Engineer: The target is the Drosophila transcription factor Enhancer of yellow 2: MPNTVMTDSKETGTDANPLENVKLSNDDNIALKDLLHQRLLECGWRSNIEKMIRQTIQERGVANLTHDELAAEIVPHARALVPEFIRKEMIMRVRNALETSLPPGQK

The first parent sequence is an 80-residue minibinder: NEKEKDFKDAEKLNKKLLKQADEKARKEGLTEEELAEEPLKILELEQLIYVWIVEFHDMGISSKQLKKAIKEVTKVFMPN

Predicted starting complex, target first:
Amino acid sequence: MPNTVMTDSKETGTDANPLENVKLSNDDNIALKDLLHQRLLECGWRSNIEKMIRQTIQERGVANLTHDELAAEIVPHARALVPEFIRKEMIMRVRNALETSLPPGQK
Amino acid sequence: NEKEKDFKDAEKLNKKLLKQADEKARKEGLTEEELAEEPLKILELEQLIYVWIVEFHDMGISSKQLKKAIKEVTKVFMPN
Repeated sequence: MPNTVMTDSKETGTDANPLENVKLSNDDNIALKDLLHQRLLECGWRSNIEKMIRQTIQERGVANLTHDELAAEIVPHARALVPEFIRKEMIMRVRNALETSLPPGQK
Repeated sequence: NEKEKDFKDAEKLNKKLLKQADEKARKEGLTEEELAEEPLKILELEQLIYVWIVEFHDMGISSKQLKKAIKEVTKVFMPN
């Protein structure tokens, strides 16, 4: 009589959500990192952010920038430039990795 | 709420990592091109962390476990 079916919505975490104890392997984390890197490279995200960093340094000079100022210039653009389809792919991959880490009887 | 707090915590981590990268670059005397590489890796890490936050909350996984996962994936991006 598996209770896993009905306790899933409102009392997650307190009802021994099987995913709560799942831990991604180091290999899984490396694969996720490499995939995201490859996708961001392919869509030009990395090139665009690199240009922004170089332009900011050129305009302000390395000696005139704090790390906080550079981040404030770059981070909003870095977030906005990520294509939604890449975010959806990464969400799918994280979910698959977590579900694959469950014991076979859970899935 | 917890999701907003997790996003704010991720922003603090990103800022901390960028500060550490800047301090390391100044100590080692890296070129402007080399200076850009670490910030780019840190921004890629941030994007993955955002995916983690969204997915963990969607799946009902606690913020406690989320923090552990973020710590482990950060080590992959920023090895000692």

Analyst: All structures and effects on binding here are computed predictions, not laboratory measurements.

Engineer: Assuming the binder's G60→L variant were built, would it beat the parent sequence at binding the target?

Analyst: Probably not; it is predicted to fall far short. G60 sits in a binder loop and only grazes target N17. With leucine there, no reliable bound arrangement emerges. Glycine can adopt backbone angles that strain other residues, so the loop may need it to turn properly.

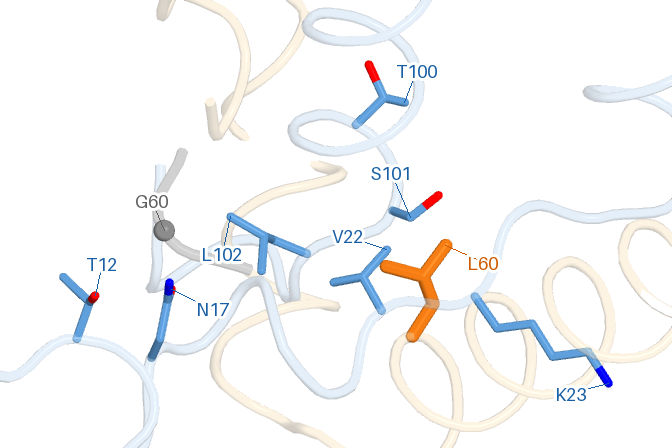
G60→L laid onto the parent's pose near target N17, V22 and K23, with the old side chain gray, the new one orange and target residues blue. Only one of the repeated predictions is pictured each time, with dashes for its possible hydrogen bonds; the description keeps to bonds found in a majority of the models.

Engineer: Should E46→Q be considered a downgrade from the parent sequence?

Analyst: No, a predicted upgrade, and it is carried forward in the new parent sequence. E46, in binder helix 2, forms a salt bridge with target R79, whereas the similarly sized but neutral glutamine makes no lasting target contact. The contacts don't explain the gain, but they suggest that a salt bridge isn't always worth keeping.

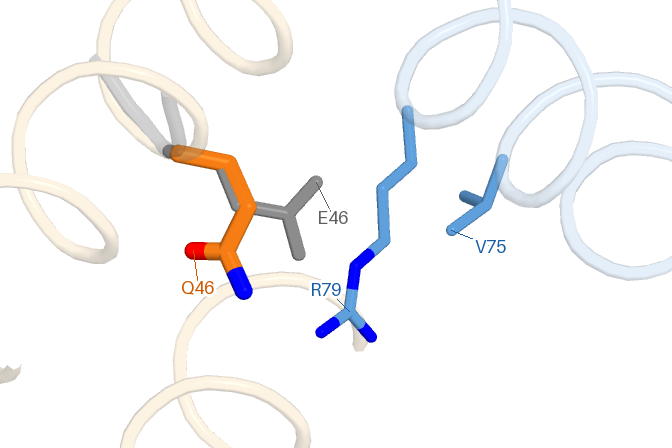
E46→Q beside target V75 and R79.

Engineer: How should the binder's L40→F variant rank against the parent sequence?

Analyst: Level with it in predicted binding, so leucine stays. Either side chain at this helix 2 position rests against target R46, I49 and E50. The aromatic ring seems to fit without finding new partners. Elsewhere, binder W52 gains contact with target N29, while binder E44 loses its salt bridge to target R46.

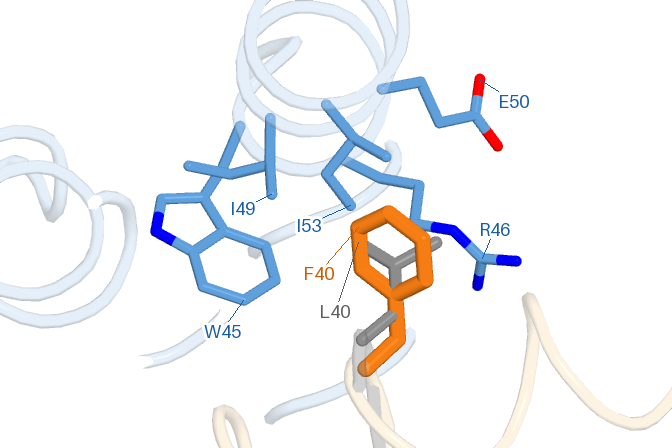
Binder L40→F with target R46, I49 and E50.

Engineer: If S62→F were built, would it bind better than the parent sequence?

Analyst: Probably not; the prediction is far worse. In the binder's loop, S62 hydrogen-bonds to target E20, with a backbone hydrogen bond as well. The variant cannot be placed on the target with confidence. Phenylalanine lacks the hydroxyl and adds much bulk, either of which could upset this loop.

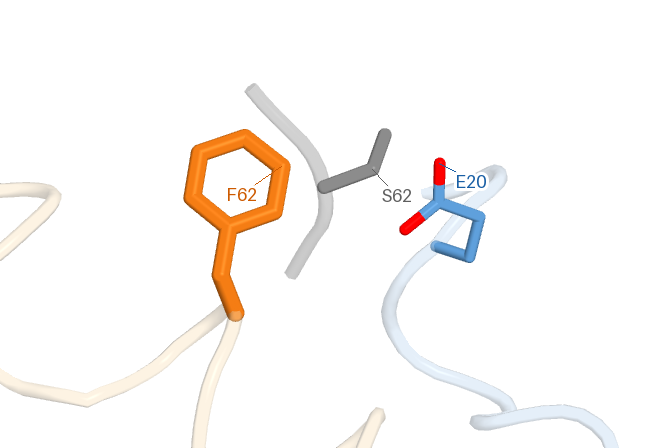
S62→F laid onto the parent's pose beside target E20.

Engineer: Does L43→M count as a downgrade?

Analyst: No, essentially a lateral move in the predictions, and it isn't kept. L43, in binder helix 2, lies against target W45 and A78. Methionine retains target W45 and trades A78 for I74 and V75. One flexible hydrophobic side chain apparently substitutes for another on this nonpolar patch.

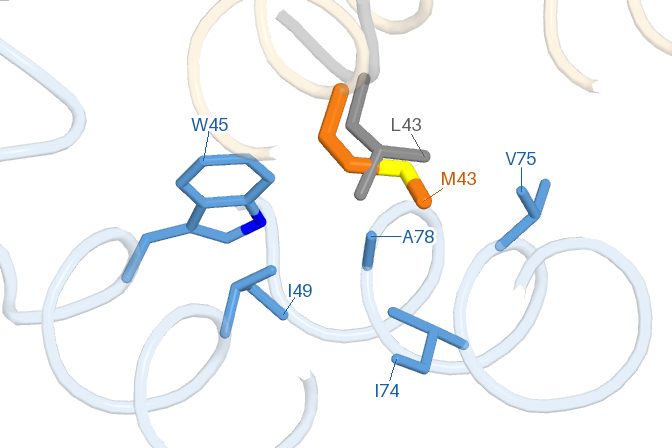
L43→M among target W45, I74, V75 and A78.

Engineer: Where does E44→L rank against the parent sequence?

Analyst: Far below it in predicted binding. From binder helix 2, E44 hydrogen-bonds to target H37, forms a salt bridge with R46, and lies against the target's H37, L40 and W45. Leucine touches only target L36 and H37 and can make neither polar bond. That loss probably matters, although contacts also shift elsewhere, including losses at binder M59 and S62.

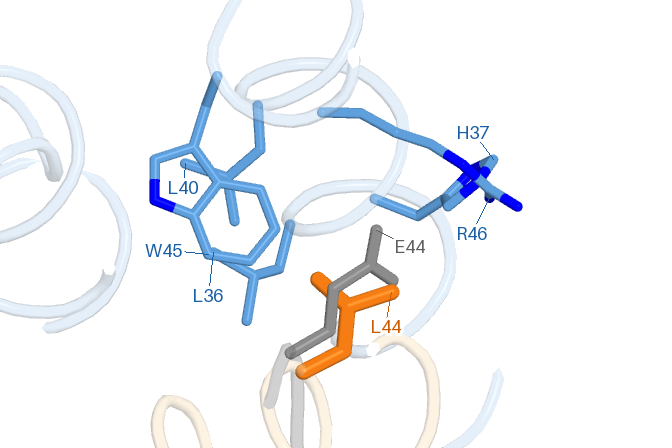
E44→L with target L36, H37, L40, W45 and R46.

Engineer: Would an I61→G variant outdo the parent sequence?

Analyst: Probably not; they are predicted to be even, and isoleucine stays. I61, in the binder's loop, leans on target L19 and E20, while glycine holds no steady contact. Other contacts rearrange: target L98, for example, meets binder W52 and loses binder F56. Such shifts may compensate for the missing side chain.

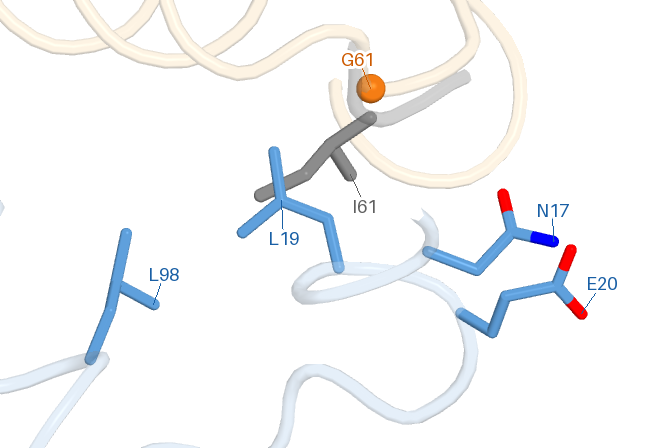
I61→G near target L19, E20 and L98.

Engineer: Is K19→Q a step down from the parent sequence?

Analyst: No, a predicted step sideways, so it is set aside. Both lysine and glutamine at this position in binder helix 1 rest on target H67. That contact seems to work without a positive charge.

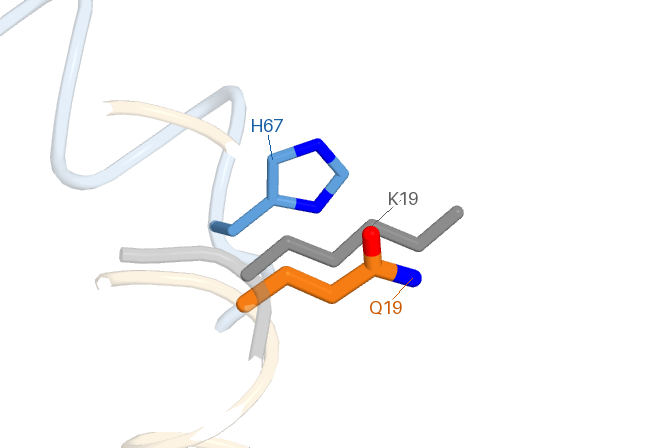
K19→Q beside target H67.

Engineer: How does L43→P rank against the parent sequence?

Analyst: Far below it, as modelled. Leucine's contacts with target W45 and A78 give way to a complex with no dependable arrangement. Proline lacks the backbone hydrogen that a helix uses for bonding and tends to kink it. Since methionine is tolerated here, distortion of binder helix 2 is the likely cause.

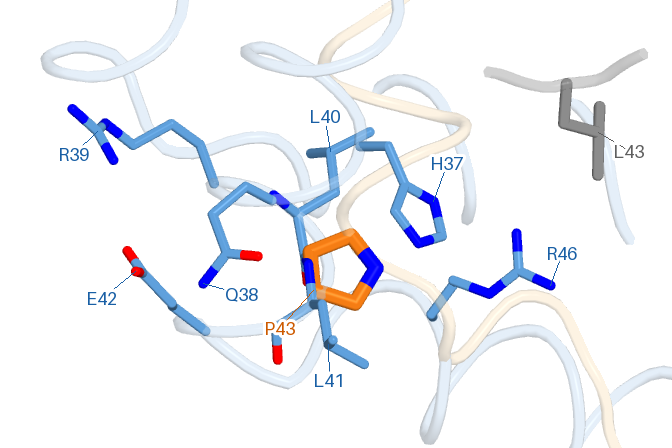
L43→P laid onto the parent's pose, with target H37, L40 and R46.

Engineer: Assuming E44→Y were built, would it beat the parent sequence?

Analyst: Probably not; it is expected to bind worse. Tyrosine keeps glutamate's contacts with target H37, L40 and W45, but loses the hydrogen bond to H37 and the salt bridge to R46. Both replacements for binder E44 thus point to the value of those polar bonds. Tyrosine's retained packing may explain why it suffers less than leucine.

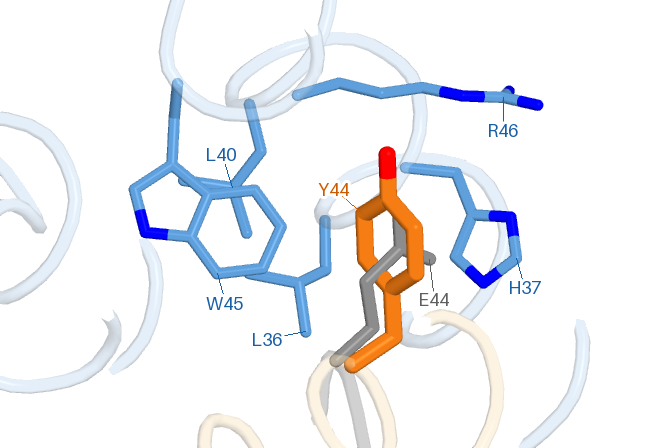
E44→Y with target H37, L40, W45 and R46.

Engineer: Should E33→D be regarded as a downgrade?

Analyst: No, predicted binding is essentially the same, and glutamate stays. E33, in binder helix 2, only brushes target R54. The shorter aspartate settles against that arginine and forms a salt bridge. Pairing charges costs them some contact with water, which may cancel the benefit.

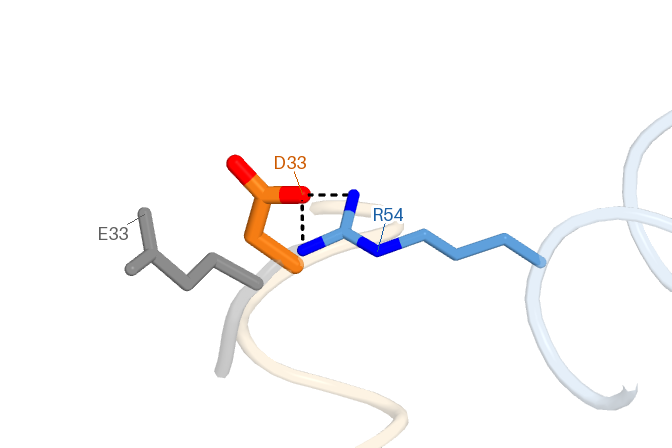
E33→D beside target R54.

Engineer: Where should V54→D be placed relative to the parent sequence?

Analyst: Level with it in the predictions, so it isn't adopted. V54, in binder helix 2, scarcely reaches target I91, while aspartate forms a salt bridge with target R87. The charges suit each other, but aspartate is a poor helix former, which could offset the attraction.

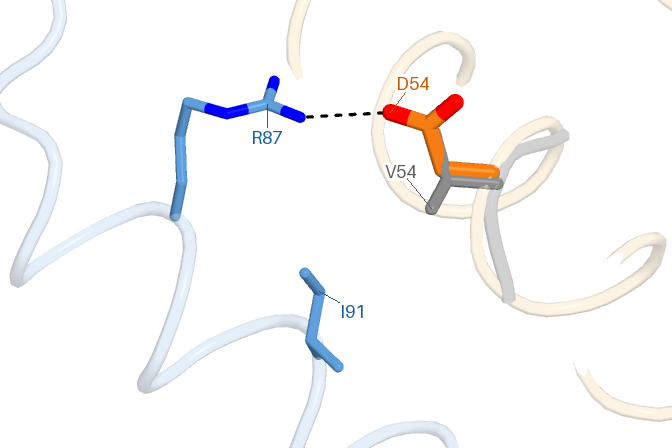
V54→D near target R87 and I91.

Engineer: Would E33→V bind the target better than the parent sequence does?

Analyst: Probably not; they are modelled as even, and the parent stands. Valine, like glutamate, only skims target R54. With glutamate, aspartate and valine all faring alike, binder position 33 appears to contribute little.

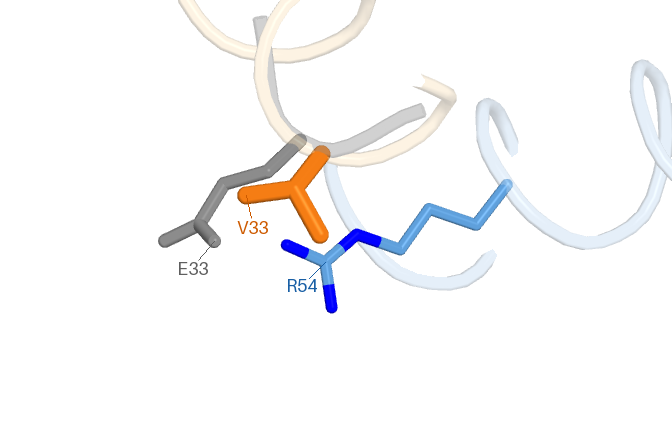
E33→V beside target R54.

Engineer: Would L43→V be a downgrade?

Analyst: No, a lateral move by prediction, and leucine remains. The smaller valine still meets target W45 but no longer reaches A78. Leucine, methionine and valine all touch that tryptophan, so binder position 43 seems to accept various hydrophobic side chains as long as the helix holds.

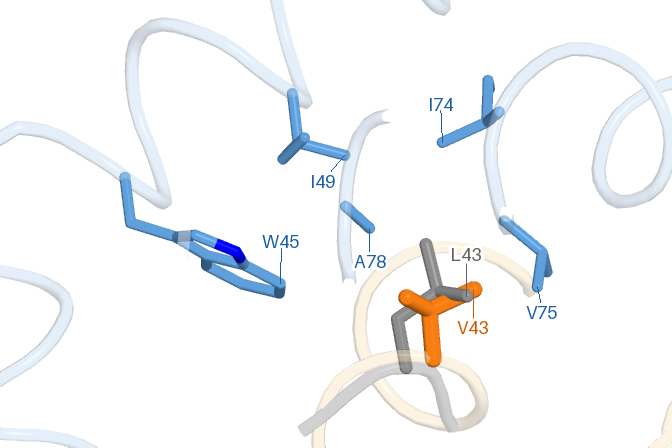
L43→V with target W45 and A78.

Engineer: How should E72→Y be ranked against the parent sequence?

Analyst: Below it in predicted binding. E72, in binder helix 3, makes only glancing contact with target K23 and N29, and tyrosine is just as loosely engaged with target N26 and N29. Binder M59 and G60 lose backbone hydrogen bonds to target N17, but that also happens with E33→V and L43→V at no evident cost. The contacts leave this drop unexplained.

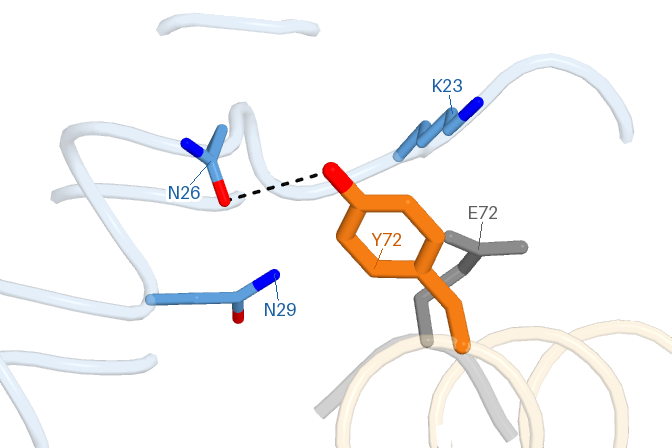
E72→Y near target K23, N26 and N29.

Engineer: If D22→L were built, would it beat the parent sequence?

Analyst: Most likely, yes, and by a large predicted margin. The change joins E46→Q in the parent sequence. D22, in binder helix 1, touches only target H67, whereas leucine nestles against target L65, T66, H67 and L70. A hydrophobic side chain probably suits this leucine-bearing patch better than a charge that is costly to bury. Binder K15 also gains a salt bridge to target D68 and contact with A71, suggesting that helix 1 sits more snugly.

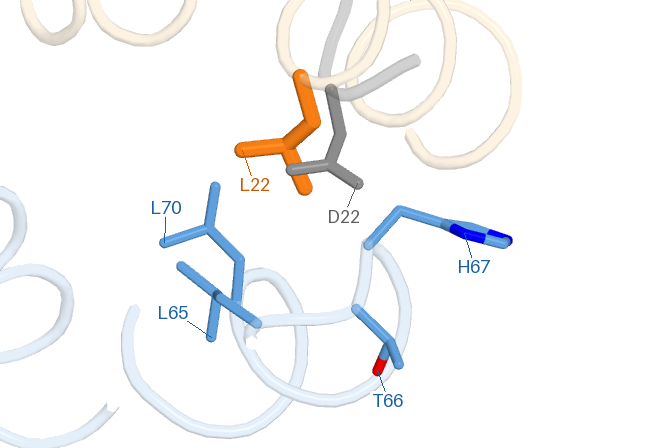
D22→L with target L65, T66, H67 and L70.

Engineer: Is E37→V a downgrade from this parent sequence?

Analyst: No, it is predicted to be about equal, and it isn't kept. E37, in binder helix 2, has a salt bridge with target R46, while valine finds no regular partner. That bridge appears dispensable, perhaps because binder E44 also pairs with the same arginine.

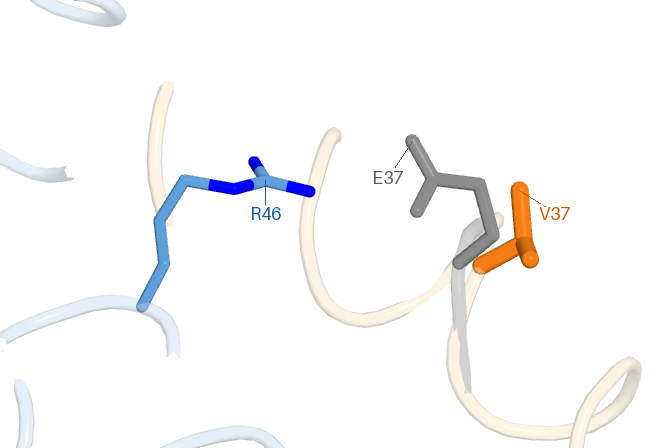
E37→V beside target R46.

Engineer: Where does E55→V stand against the parent sequence?

Analyst: Level with it in computed binding, so glutamate stays. E55, in binder helix 2, lies across target I91, V94 and R95 and forms a salt bridge with the arginine. Valine gives up the bridge but covers the same residues. Packing may matter more than charge here, or valine's hydrophobicity may make up the difference.

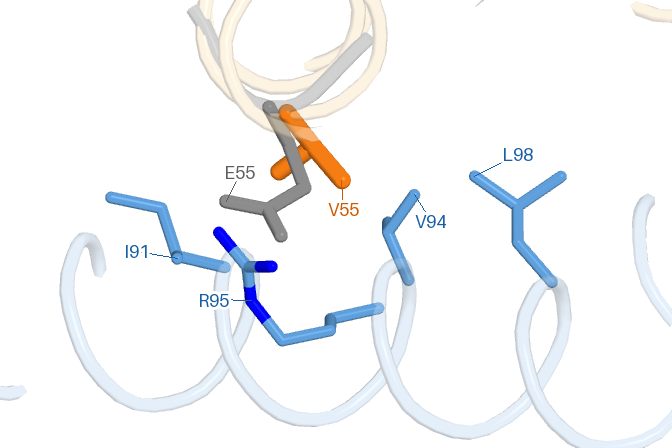
E55→V with target I91, V94 and R95.

Engineer: Assuming E33→D were built on the current parent sequence, would it come out ahead?

Analyst: Probably not; the prediction is again a tie, and the parent is unchanged. As before, aspartate turns a faint contact with target R54 into packing and a salt bridge. Having leucine at binder position 22 doesn't appear to make that pairing any more useful.

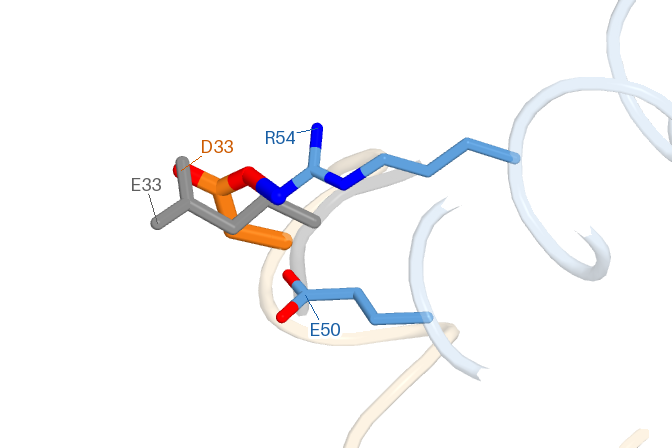
E33→D near target E50 and R54.

Engineer: Which design ranks best overall?

Analyst: The one carrying D22→L and E46→Q, which is predicted to bind far better than the starting sequence and has a confidently modelled interface: NEKEKDFKDAEKLNKKLLKQALEKARKEGLTEEELAEEPLKILELQQLIYVWIVEFHDMGISSKQLKKAIKEVTKVFMPN

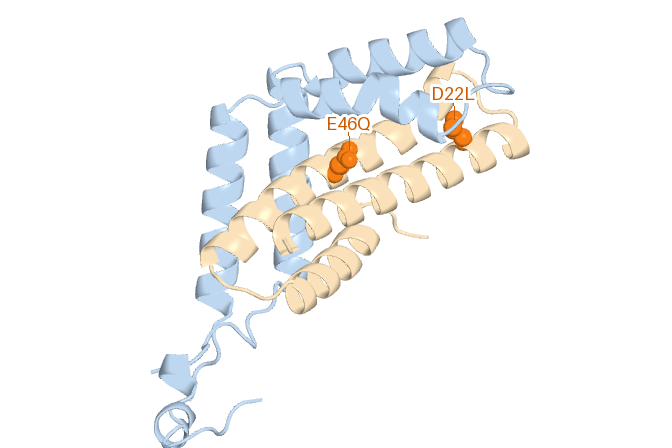
The whole final complex, with the target pale blue, the binder pale orange and the side chains from D22→L and E46→Q as orange spheres.

Engineer: What does this target want from a binder?

Analyst: The predictions favor broad hydrophobic contact, supported by selected polar bonds. On binder helix 1, they favor leucine at position 22, facing the target's L65, T66, H67 and L70. On helix 2, they favor glutamate at 44, bonded to target H37 and R46, and glutamine over glutamate at 46. Binder position 40 takes leucine or phenylalanine, and position 43 takes leucine, methionine or valine against target W45.

The modelled interface continues through binder L48, V51, W52, F56 and M59, which together cover the target's nonpolar L24, L32, L36, M90, I91, V94 and L98. From helix 3, binder V73, V76 and F77 lie along target N29, I30 and K33. No trial alters these binder residues, so their importance is inferred from contacts alone.

The predictions disfavor leucine for binder G60, phenylalanine for S62, proline at 43, leucine or tyrosine at 44, and tyrosine at 72. They also give little reason to pursue salt bridges for their own sake: adding one at binder position 33 or 54, or removing one at 37 or 55, leaves expected binding about the same. What they favor is an unbroken helix 2, small loop residues at 60 and 62, the polar bonds of E44, and nonpolar side chains against the target's nonpolar patches.